Side-chain swaps in a nanobody directed against a PqqD family protein

The target was a bacterial PqqD family protein with the sequence: MKKSEVEKSKINLLDLIPVRNIKWEKKEDGLIILFKPKFEHAFFKKYVLPRLKKPYYKIKLDHVGSFTWELCDGSLRVKEVAKNLKDKFGEDVEPLYDRLALFLKSLEKTHLIFYKRQNK

The starting nanobody, numbered sequentially along its chain, had the sequence: EVQLVESGGGVVQPGRSLRLSCAASGFSIRLYTMHWVRQAPGKGLEWIGNINYRGTTNYNPSLKSLVTISRDDSTNTLYLQMNSLRAEDTAIYYCAREASPFIEEGYFDYWGKGTLVTVSS

Here is the predicted structure of the unmutated complex.
């Protein structure tokens, strides 16, 4: 991958607006649990998943992840999410952009978030 | 492609030491929390410990005095040093990658195939 393509990819992520796209809950300890379905294909999701005893994988976020997840309500760009993380946690989140990018890419790859466009 | 390959297992006598390696490819171990887990014959998985992105280690309290986890970022390799080995340490040893930053530990997305350690006289 060319250096300019890597830099462009990074800039494009910062301008995206992440939106939560899965069932979740906030536990009594303040941490968030995501409920990732075991099947994502529409047929299996509609006809198989409801018949499972445990149709979800539970993913518990740490304090940084939980704070980030709550910000992913469709109102902030990734760069604004990053600023909020830096303001809240300081050096504890460094290297911030690399780690935030990994987190968001993992969530998007597994359809736990999506990105919306600015102004429709 | 993400791969984890453990090595260094084998037959060792009780009381001896052994160092296991986990060679990682397809990602930088520096950015992830990496874990060691083992499974003794007929038993469930037992967490040994981890090393996070800042190099901080955490250990299963029952094993803390016997094990040391380290990593070499330049070779992308994770290590488990085990001392004063006992028969009960006989197990398949796995390295595992924590699925993502900002997730509580114990959520793994990639595992190695394991390396067998047999502690026997």
């Amino acid at each position: 991958m060319k250096k300019s393509e890597v830099e462009k990819s990074k800039i494009n992520l910062l301008d995206l607006i992440p939106v939560r796209n899965i069932k979740w809950e906030k536990k009594e300890d303040g941490l968030i649990i995501l409920f990732k379905p075991k099947f994502e294909h529409a047929f299996f999701k509609k006809y198989v998943l409801p018949r499972l005893k445990k149709p979800y994988y539970k993913i518990k976020l740490d304090h940084v992840g939980s704070f980030t997840w709550e910000l992913c309500d469709g109102s902030l760009r990734v760069k604004e999410v990053a600023k909020n993380l830096k303001d809240k946690f300081g050096e504890d989140v460094e290297p911030l952009y690399d780690r935030l990018a990994l987190f968001l890419k993992s969530l998007e790859k597994t359809h736990l978030i999506f990105y919306k466009r600015q102004n429709k | 492609e993400v791969q984890l390959v453990e090595s260094g297992g084998g037959v060792v006598q009780p009381g001896r030491s052994l160092r296991l390696s986990c060679a990682a490819s397809g990602f930088s171990i520096r950015l992830y929390t990496m874990h060691w887990v083992r499974q003794a014959p007929g038993k469930g998985l037992e967490w040994i410990g981890n090393i996070n992105y800042r190099g901080t280690t955490n250990y299963n309290p029952s094993l803390k005095s016997l094990v040391t986890i380290s990593r070499d970022d330049s070779t992308n390799t994770l290590y488990l040093q085990m001392n004063s080995l006992r028969a009960e340490d006989t197990a398949i040893y796995y390295c595992a990658r924590e699925a993502s930053p900002f997730i509580e530990e114990g959520y793994f997305d990639y595992w190695g195939k394991g390396t067998l350690v047999t502690v026997s006289s």

All structures and effects on binding described here were computed, and are presumably reasonable estimates, but none was measured.

The first trial made the swap F102T in the binder's CDR3. F102 lay against target V64, G65, R99, L100 and F103 and shared a backbone hydrogen bond with target D62. After the swap, the binder was predicted to hold the target far more loosely than the parent sequence (the best design so far), which was kept. No reliable bound arrangement emerged, perhaps because threonine is too small and polar to fill this largely hydrophobic pocket.

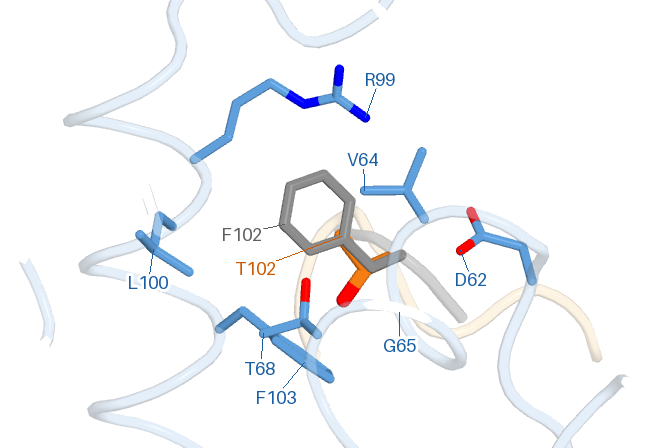
F102T, with the old side chain in gray, the new one in orange, and target residues including V64, L100 and F103 in blue. Each close-up shows one of several predicted models, with close polar atoms joined by dashes; the text counts only contacts that most of the models share.

The second trial combined L31Y, Y32A, Y53N and I103R. Binder L31 and Y32 touched target L102, Y53 met target R99 and hydrogen-bonded to the D92 backbone, and I103 touched target I59. With these swaps, the binder was expected to bind far less avidly. It could not be placed with confidence. Losing nonpolar contact at several sites was a plausible cause, although no single swap could be blamed.

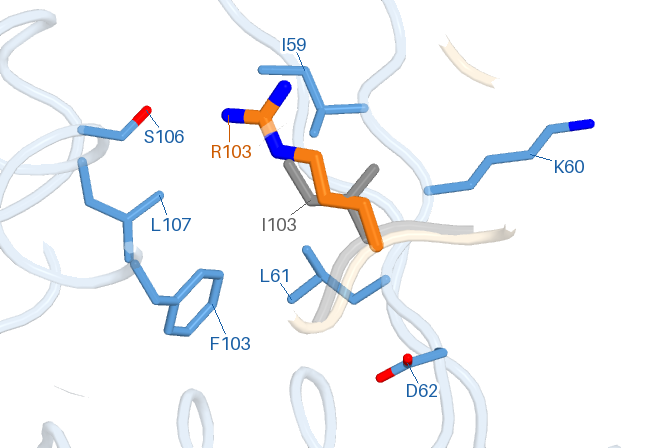
I103R, shown with target I59, K60, L61 and F103.

The third trial introduced Y53W, F102S, I103H and Y107M. Binder Y53 contacted target D92 and R99, F102 occupied the pocket, and I103 and Y107 both rested on target I59. With all four present, the modelled hold loosened greatly, and the binder's position became uncertain. Serine may have left the pocket unfilled, but the other swaps could also have contributed.

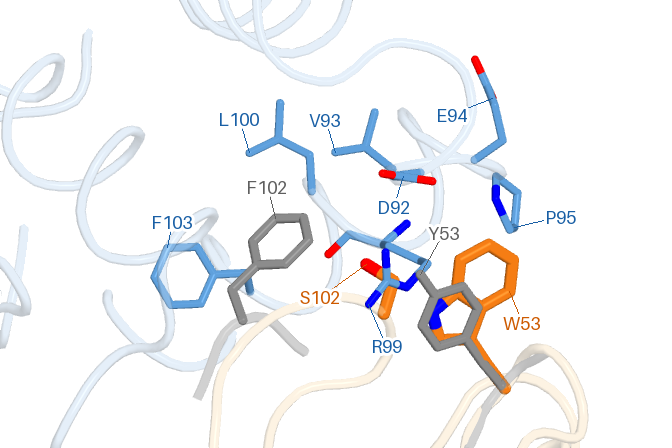
F102S and Y53W, overlaid on the parent's pose, with target D92, R99, L100 and F103.

The fourth trial, F102G, removed the side chain that lay between target V64 and F103. The variant ranked below the parent sequence in predicted binding and had no dependable pose. Loss of the ring was again the likely cause, though the contacts did not explain why glycine cost less than threonine.

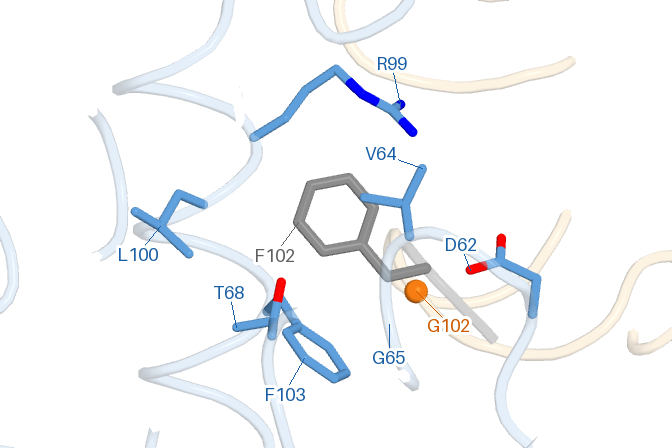
F102G, shown with target V64, G65, L100 and F103.

The fifth trial, F102Q, exchanged the same pocket-filling ring for a flexible amide. Following this swap, the binder was computed to bind far more weakly, and no convincing complex was found. Glutamine reaches further than threonine, but presumably could not replace a flat, nonpolar surface.

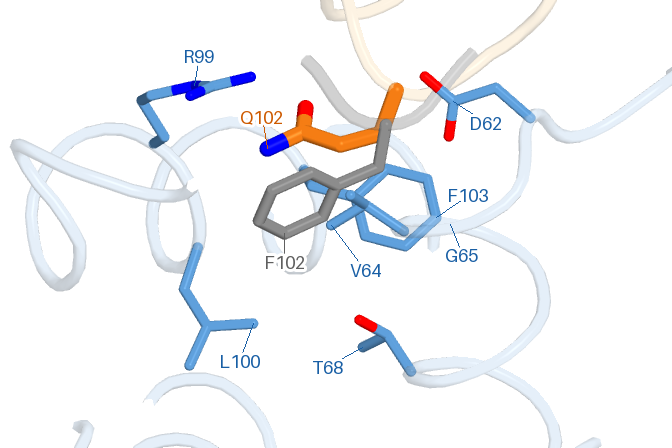
F102Q, shown with target D62, V64, R99 and F103.

The sixth trial made the swap I29L in CDR1, at a residue with no lasting target contact. Afterwards, the binder was predicted to hold on about as tightly as the parent sequence, and the swap was not retained. Leucine likewise made no consistent contact, which probably explained the tolerance. Elsewhere, binder E105 gained a backbone hydrogen bond with target K60.

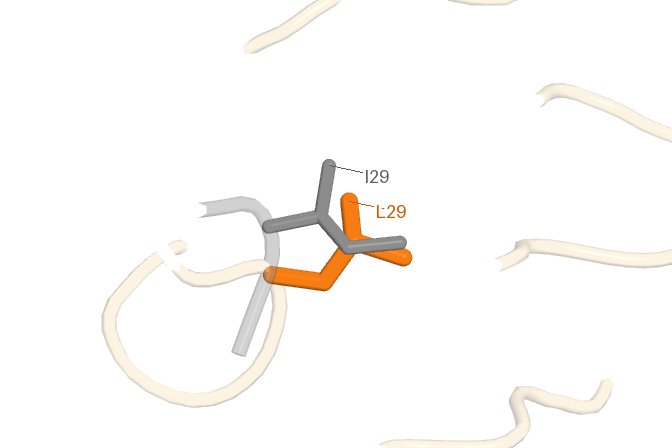
I29L, with no target residue near enough to be drawn.

The seventh trial tested A99S in CDR3, where alanine only grazed target S106. With this swap, the binder was expected to bind more avidly, and the variant became the parent sequence. Serine also merely brushed S106, but binder Y107 now reached target K36, and binder E105 formed the backbone bond with target K60. The benefit may have come indirectly through loop shape. The E105 bond alone was an unlikely explanation, since it had also appeared with I29L.

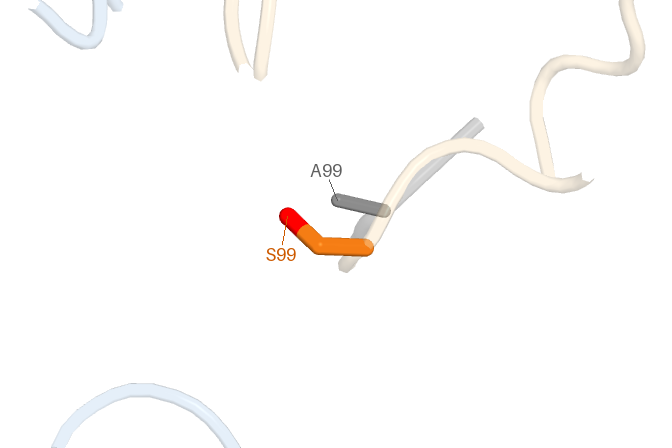
A99S, with no target residue near enough to be drawn.

The eighth trial combined Y32T, R54N, E104M and Y107W. Binder Y32 rested on target L102, R54 grazed target D92, and Y107 touched target K36 and I59. Binder E104 lay against target K60 and D62, with a backbone bond to K60. Once these swaps were present, the predicted hold loosened sharply. M104 kept those contacts and added target L61, and binder P101 gained target F103. However, T32 scarcely reached L102, N54 had no regular partner, W107 lost K36, and binder L31 left target L102. These scattered losses may have outweighed the gains.

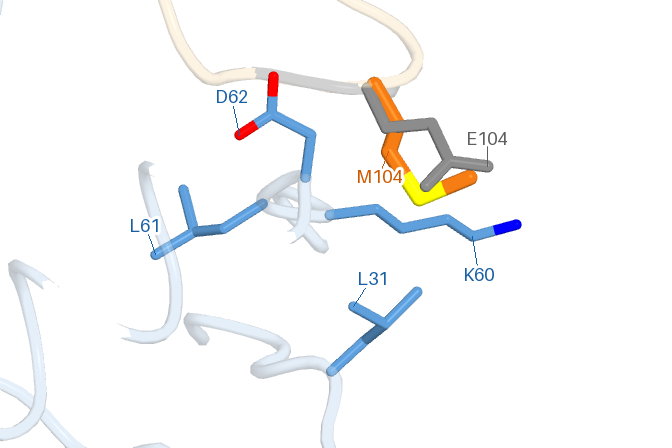
E104M, shown with target L31, K60, L61 and D62.

The ninth trial, Y53K, replaced the CDR2 tyrosine that lay on target R99 and bonded to the backbone of target D92. The variant ranked far below the parent sequence in computed binding and could not be reliably positioned. The ring and its hydroxyl were probably both missed, and a positive charge beside target R99 may have added repulsion.

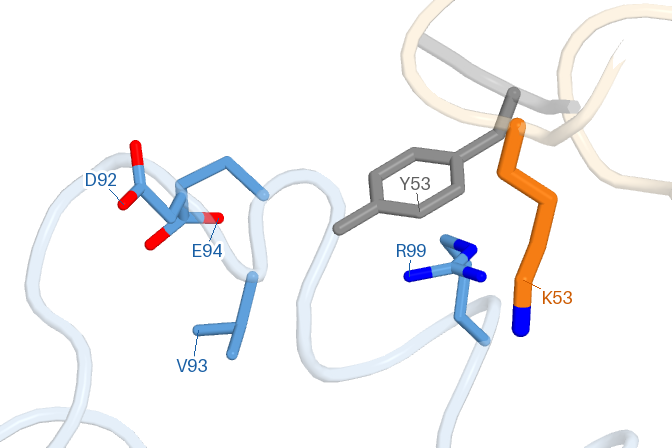
Y53K, overlaid on the parent's pose, with target D92, V93, E94 and R99.

The tenth trial introduced L31K, F102N, E104Y and E105Y. Binder L31 touched target P95, D98 and L102, F102 filled the pocket, and E104 and E105 paired with the backbone of target K60. Following these swaps, predicted binding was much weaker, with no trustworthy pose. A small polar residue at binder position 102 fitted the earlier pattern, although its effect was not isolated here.

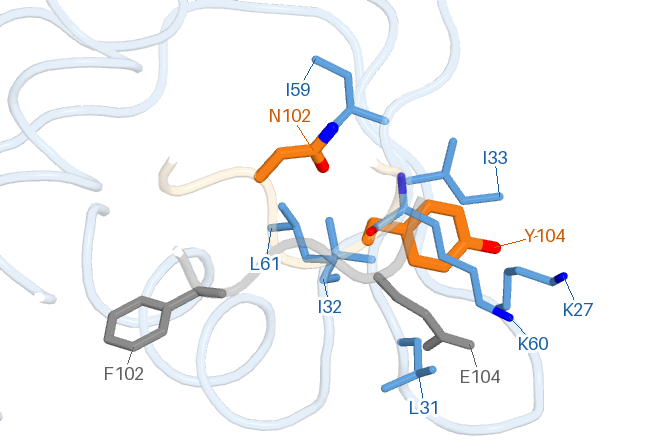
F102N and E104Y, overlaid on the parent's pose, with target I33, I59, K60 and L61.

The eleventh trial combined L31W, R54Y, S100Y and F102R. Binder L31 and F102 had the contacts just described, while R54 brushed target D92 and S100 lightly touched target L102, F103 and S106. After these swaps, the binder was modelled as holding on far more loosely than the parent sequence, and its placement was unresolved. Burying arginine near target R99 was probably costly, but the three new rings could also have caused crowding.

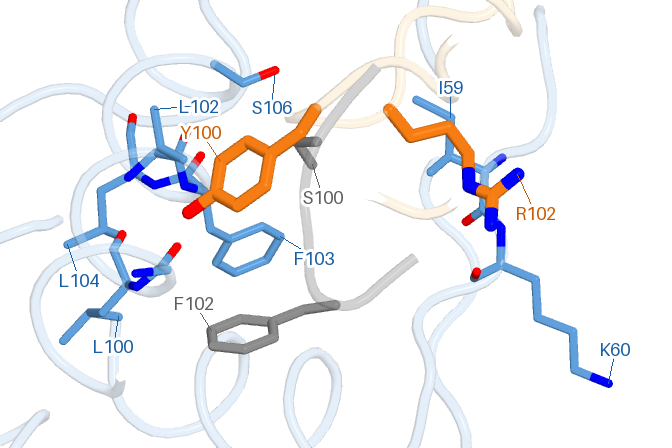
F102R and S100Y, overlaid on the parent's pose, with target I59, R99, F103 and S106.

The twelfth trial, F102Y, added a hydroxyl to the ring enclosed by target V64, G65, R99, L100 and F103. With it, the binder was expected to bind more avidly, and F102Y joined A99S in the parent sequence. Tyrosine preserved every contact of phenylalanine and added a hydrogen bond to the backbone of target L100. Binder L31 also gained a backbone hydrogen bond to target R99, and binder E105 settled against target K60. The pocket apparently offered the hydroxyl a polar partner while still accommodating the ring.

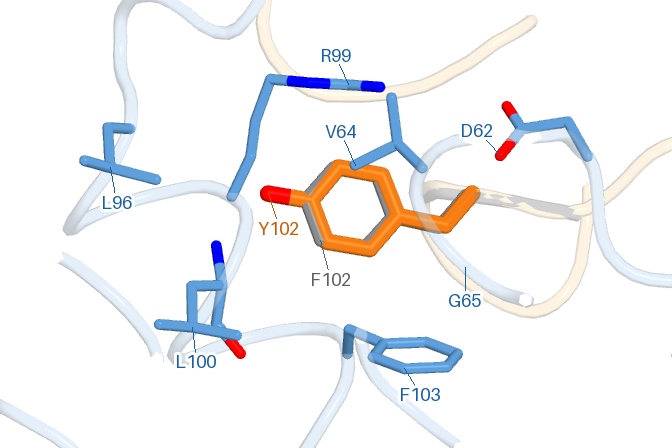
F102Y, shown with target V64, G65, R99, L100 and F103.

The thirteenth trial, Y102I, put a branched aliphatic chain in place of the tyrosine bonded to target L100. With isoleucine present, the computed hold loosened greatly, and no well-defined complex remained. Hydrophobicity alone therefore seemed insufficient, and the pocket probably required the length and flatness of an aromatic side chain.

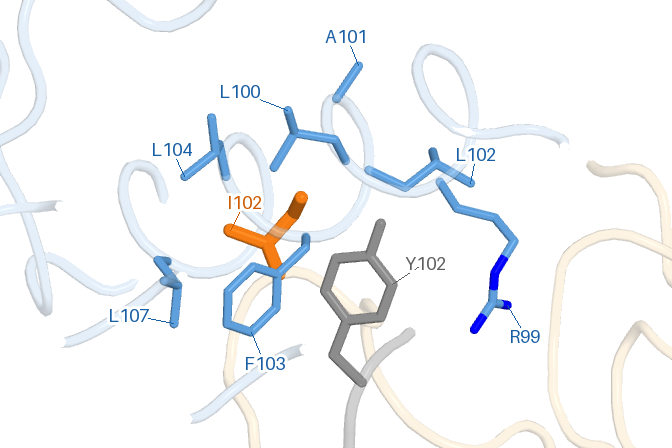
Y102I, overlaid on the parent's pose, with target R99, L100 and F103.

The fourteenth trial combined Y32I, S100F, E104A and E105Y. Binder Y32 touched target L102, and S100 now touched target F103. Both glutamates lay against target K60 and bonded to its backbone, with E104 also meeting target D62. The variant ranked above the parent sequence in predicted binding, and all four swaps were carried forward. F100 spread across target I59, F103, S106, L107 and L112, while I32 retained L102. A104 and Y105 kept their contacts with K60, although A104 no longer reached D62. Binder L31 traded packing against target L102 for R99, binder P101 traded target R99 for F103, and binder Y110 gained a hydrogen bond to target K109. Covering a hydrophobic patch with F100 was a plausible source of the gain, but no swap was tested alone.

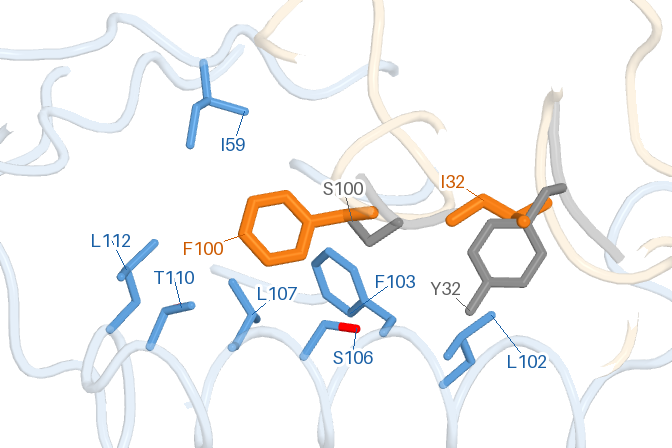
S100F and Y32I, shown with target I59, L102, F103, L107 and L112.

The fifteenth trial introduced Y53F, F100I, Y102F and Y105G. Binder Y53 bonded to target D92 and touched P95 and R99, F100 covered the hydrophobic patch, Y102 bonded to target L100, and Y105 engaged target K60. Following these swaps, the binder was predicted to bind far more weakly. F53 kept only R99, I100 reached only F103 and S106, F102 stayed in the pocket without the bond to L100, and G105 had no stable contact. Binder L31 also lost its bond to target R99 and Y107 lost target K36, while P101 shifted back from target F103 to R99 and A104 met target D62. The loss of hydrogen bonds and of buried surface probably acted together.

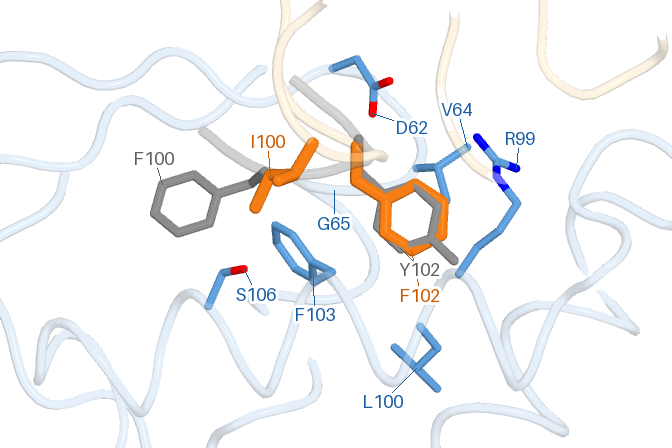
Y102F and F100I, shown with target V64, L100, F103 and S106.

The best design overall was thus that of the fourteenth trial, carrying Y32I, A99S, S100F, F102Y, E104A and E105Y. Its predicted binding was far better than that of the starting nanobody, and its interface was modelled with moderate confidence.

Its sequence was: EVQLVESGGGVVQPGRSLRLSCAASGFSIRLITMHWVRQAPGKGLEWIGNINYRGTTNYNPSLKSLVTISRDDSTNTLYLQMNSLRAEDTAIYYCARESFPYIAYGYFDYWGKGTLVTVSS

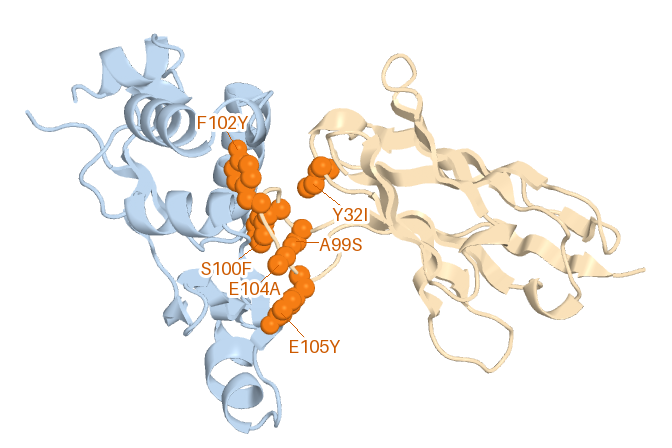
The final complex, with the target in pale blue, the binder in pale orange, and side chains that differ from the start as orange spheres.

Above all, the predictions favored an aromatic residue at binder position 102, preferably tyrosine, which both filled the pocket between target V64 and F103 and bonded to the backbone of target L100. They also favored serine at binder position 99 and retention of tyrosine at 53, beside target D92 and R99. Phenylalanine at binder position 100 appeared to suit the patch around target I59, L107 and L112, although the evidence came only from combined swaps. Binder positions 104 and 105 held target K60 through backbone bonds and did not need acidic side chains. Nonpolar or aromatic residues at binder positions 31, 32, 103 and 107 supplied the surrounding packing, and binder R30 formed a salt bridge with target D98. The predictions argued against small, aliphatic or non-aromatic polar residues at 102, against lysine at 53, and against combinations that stripped away several rings or hydrogen bonds at once.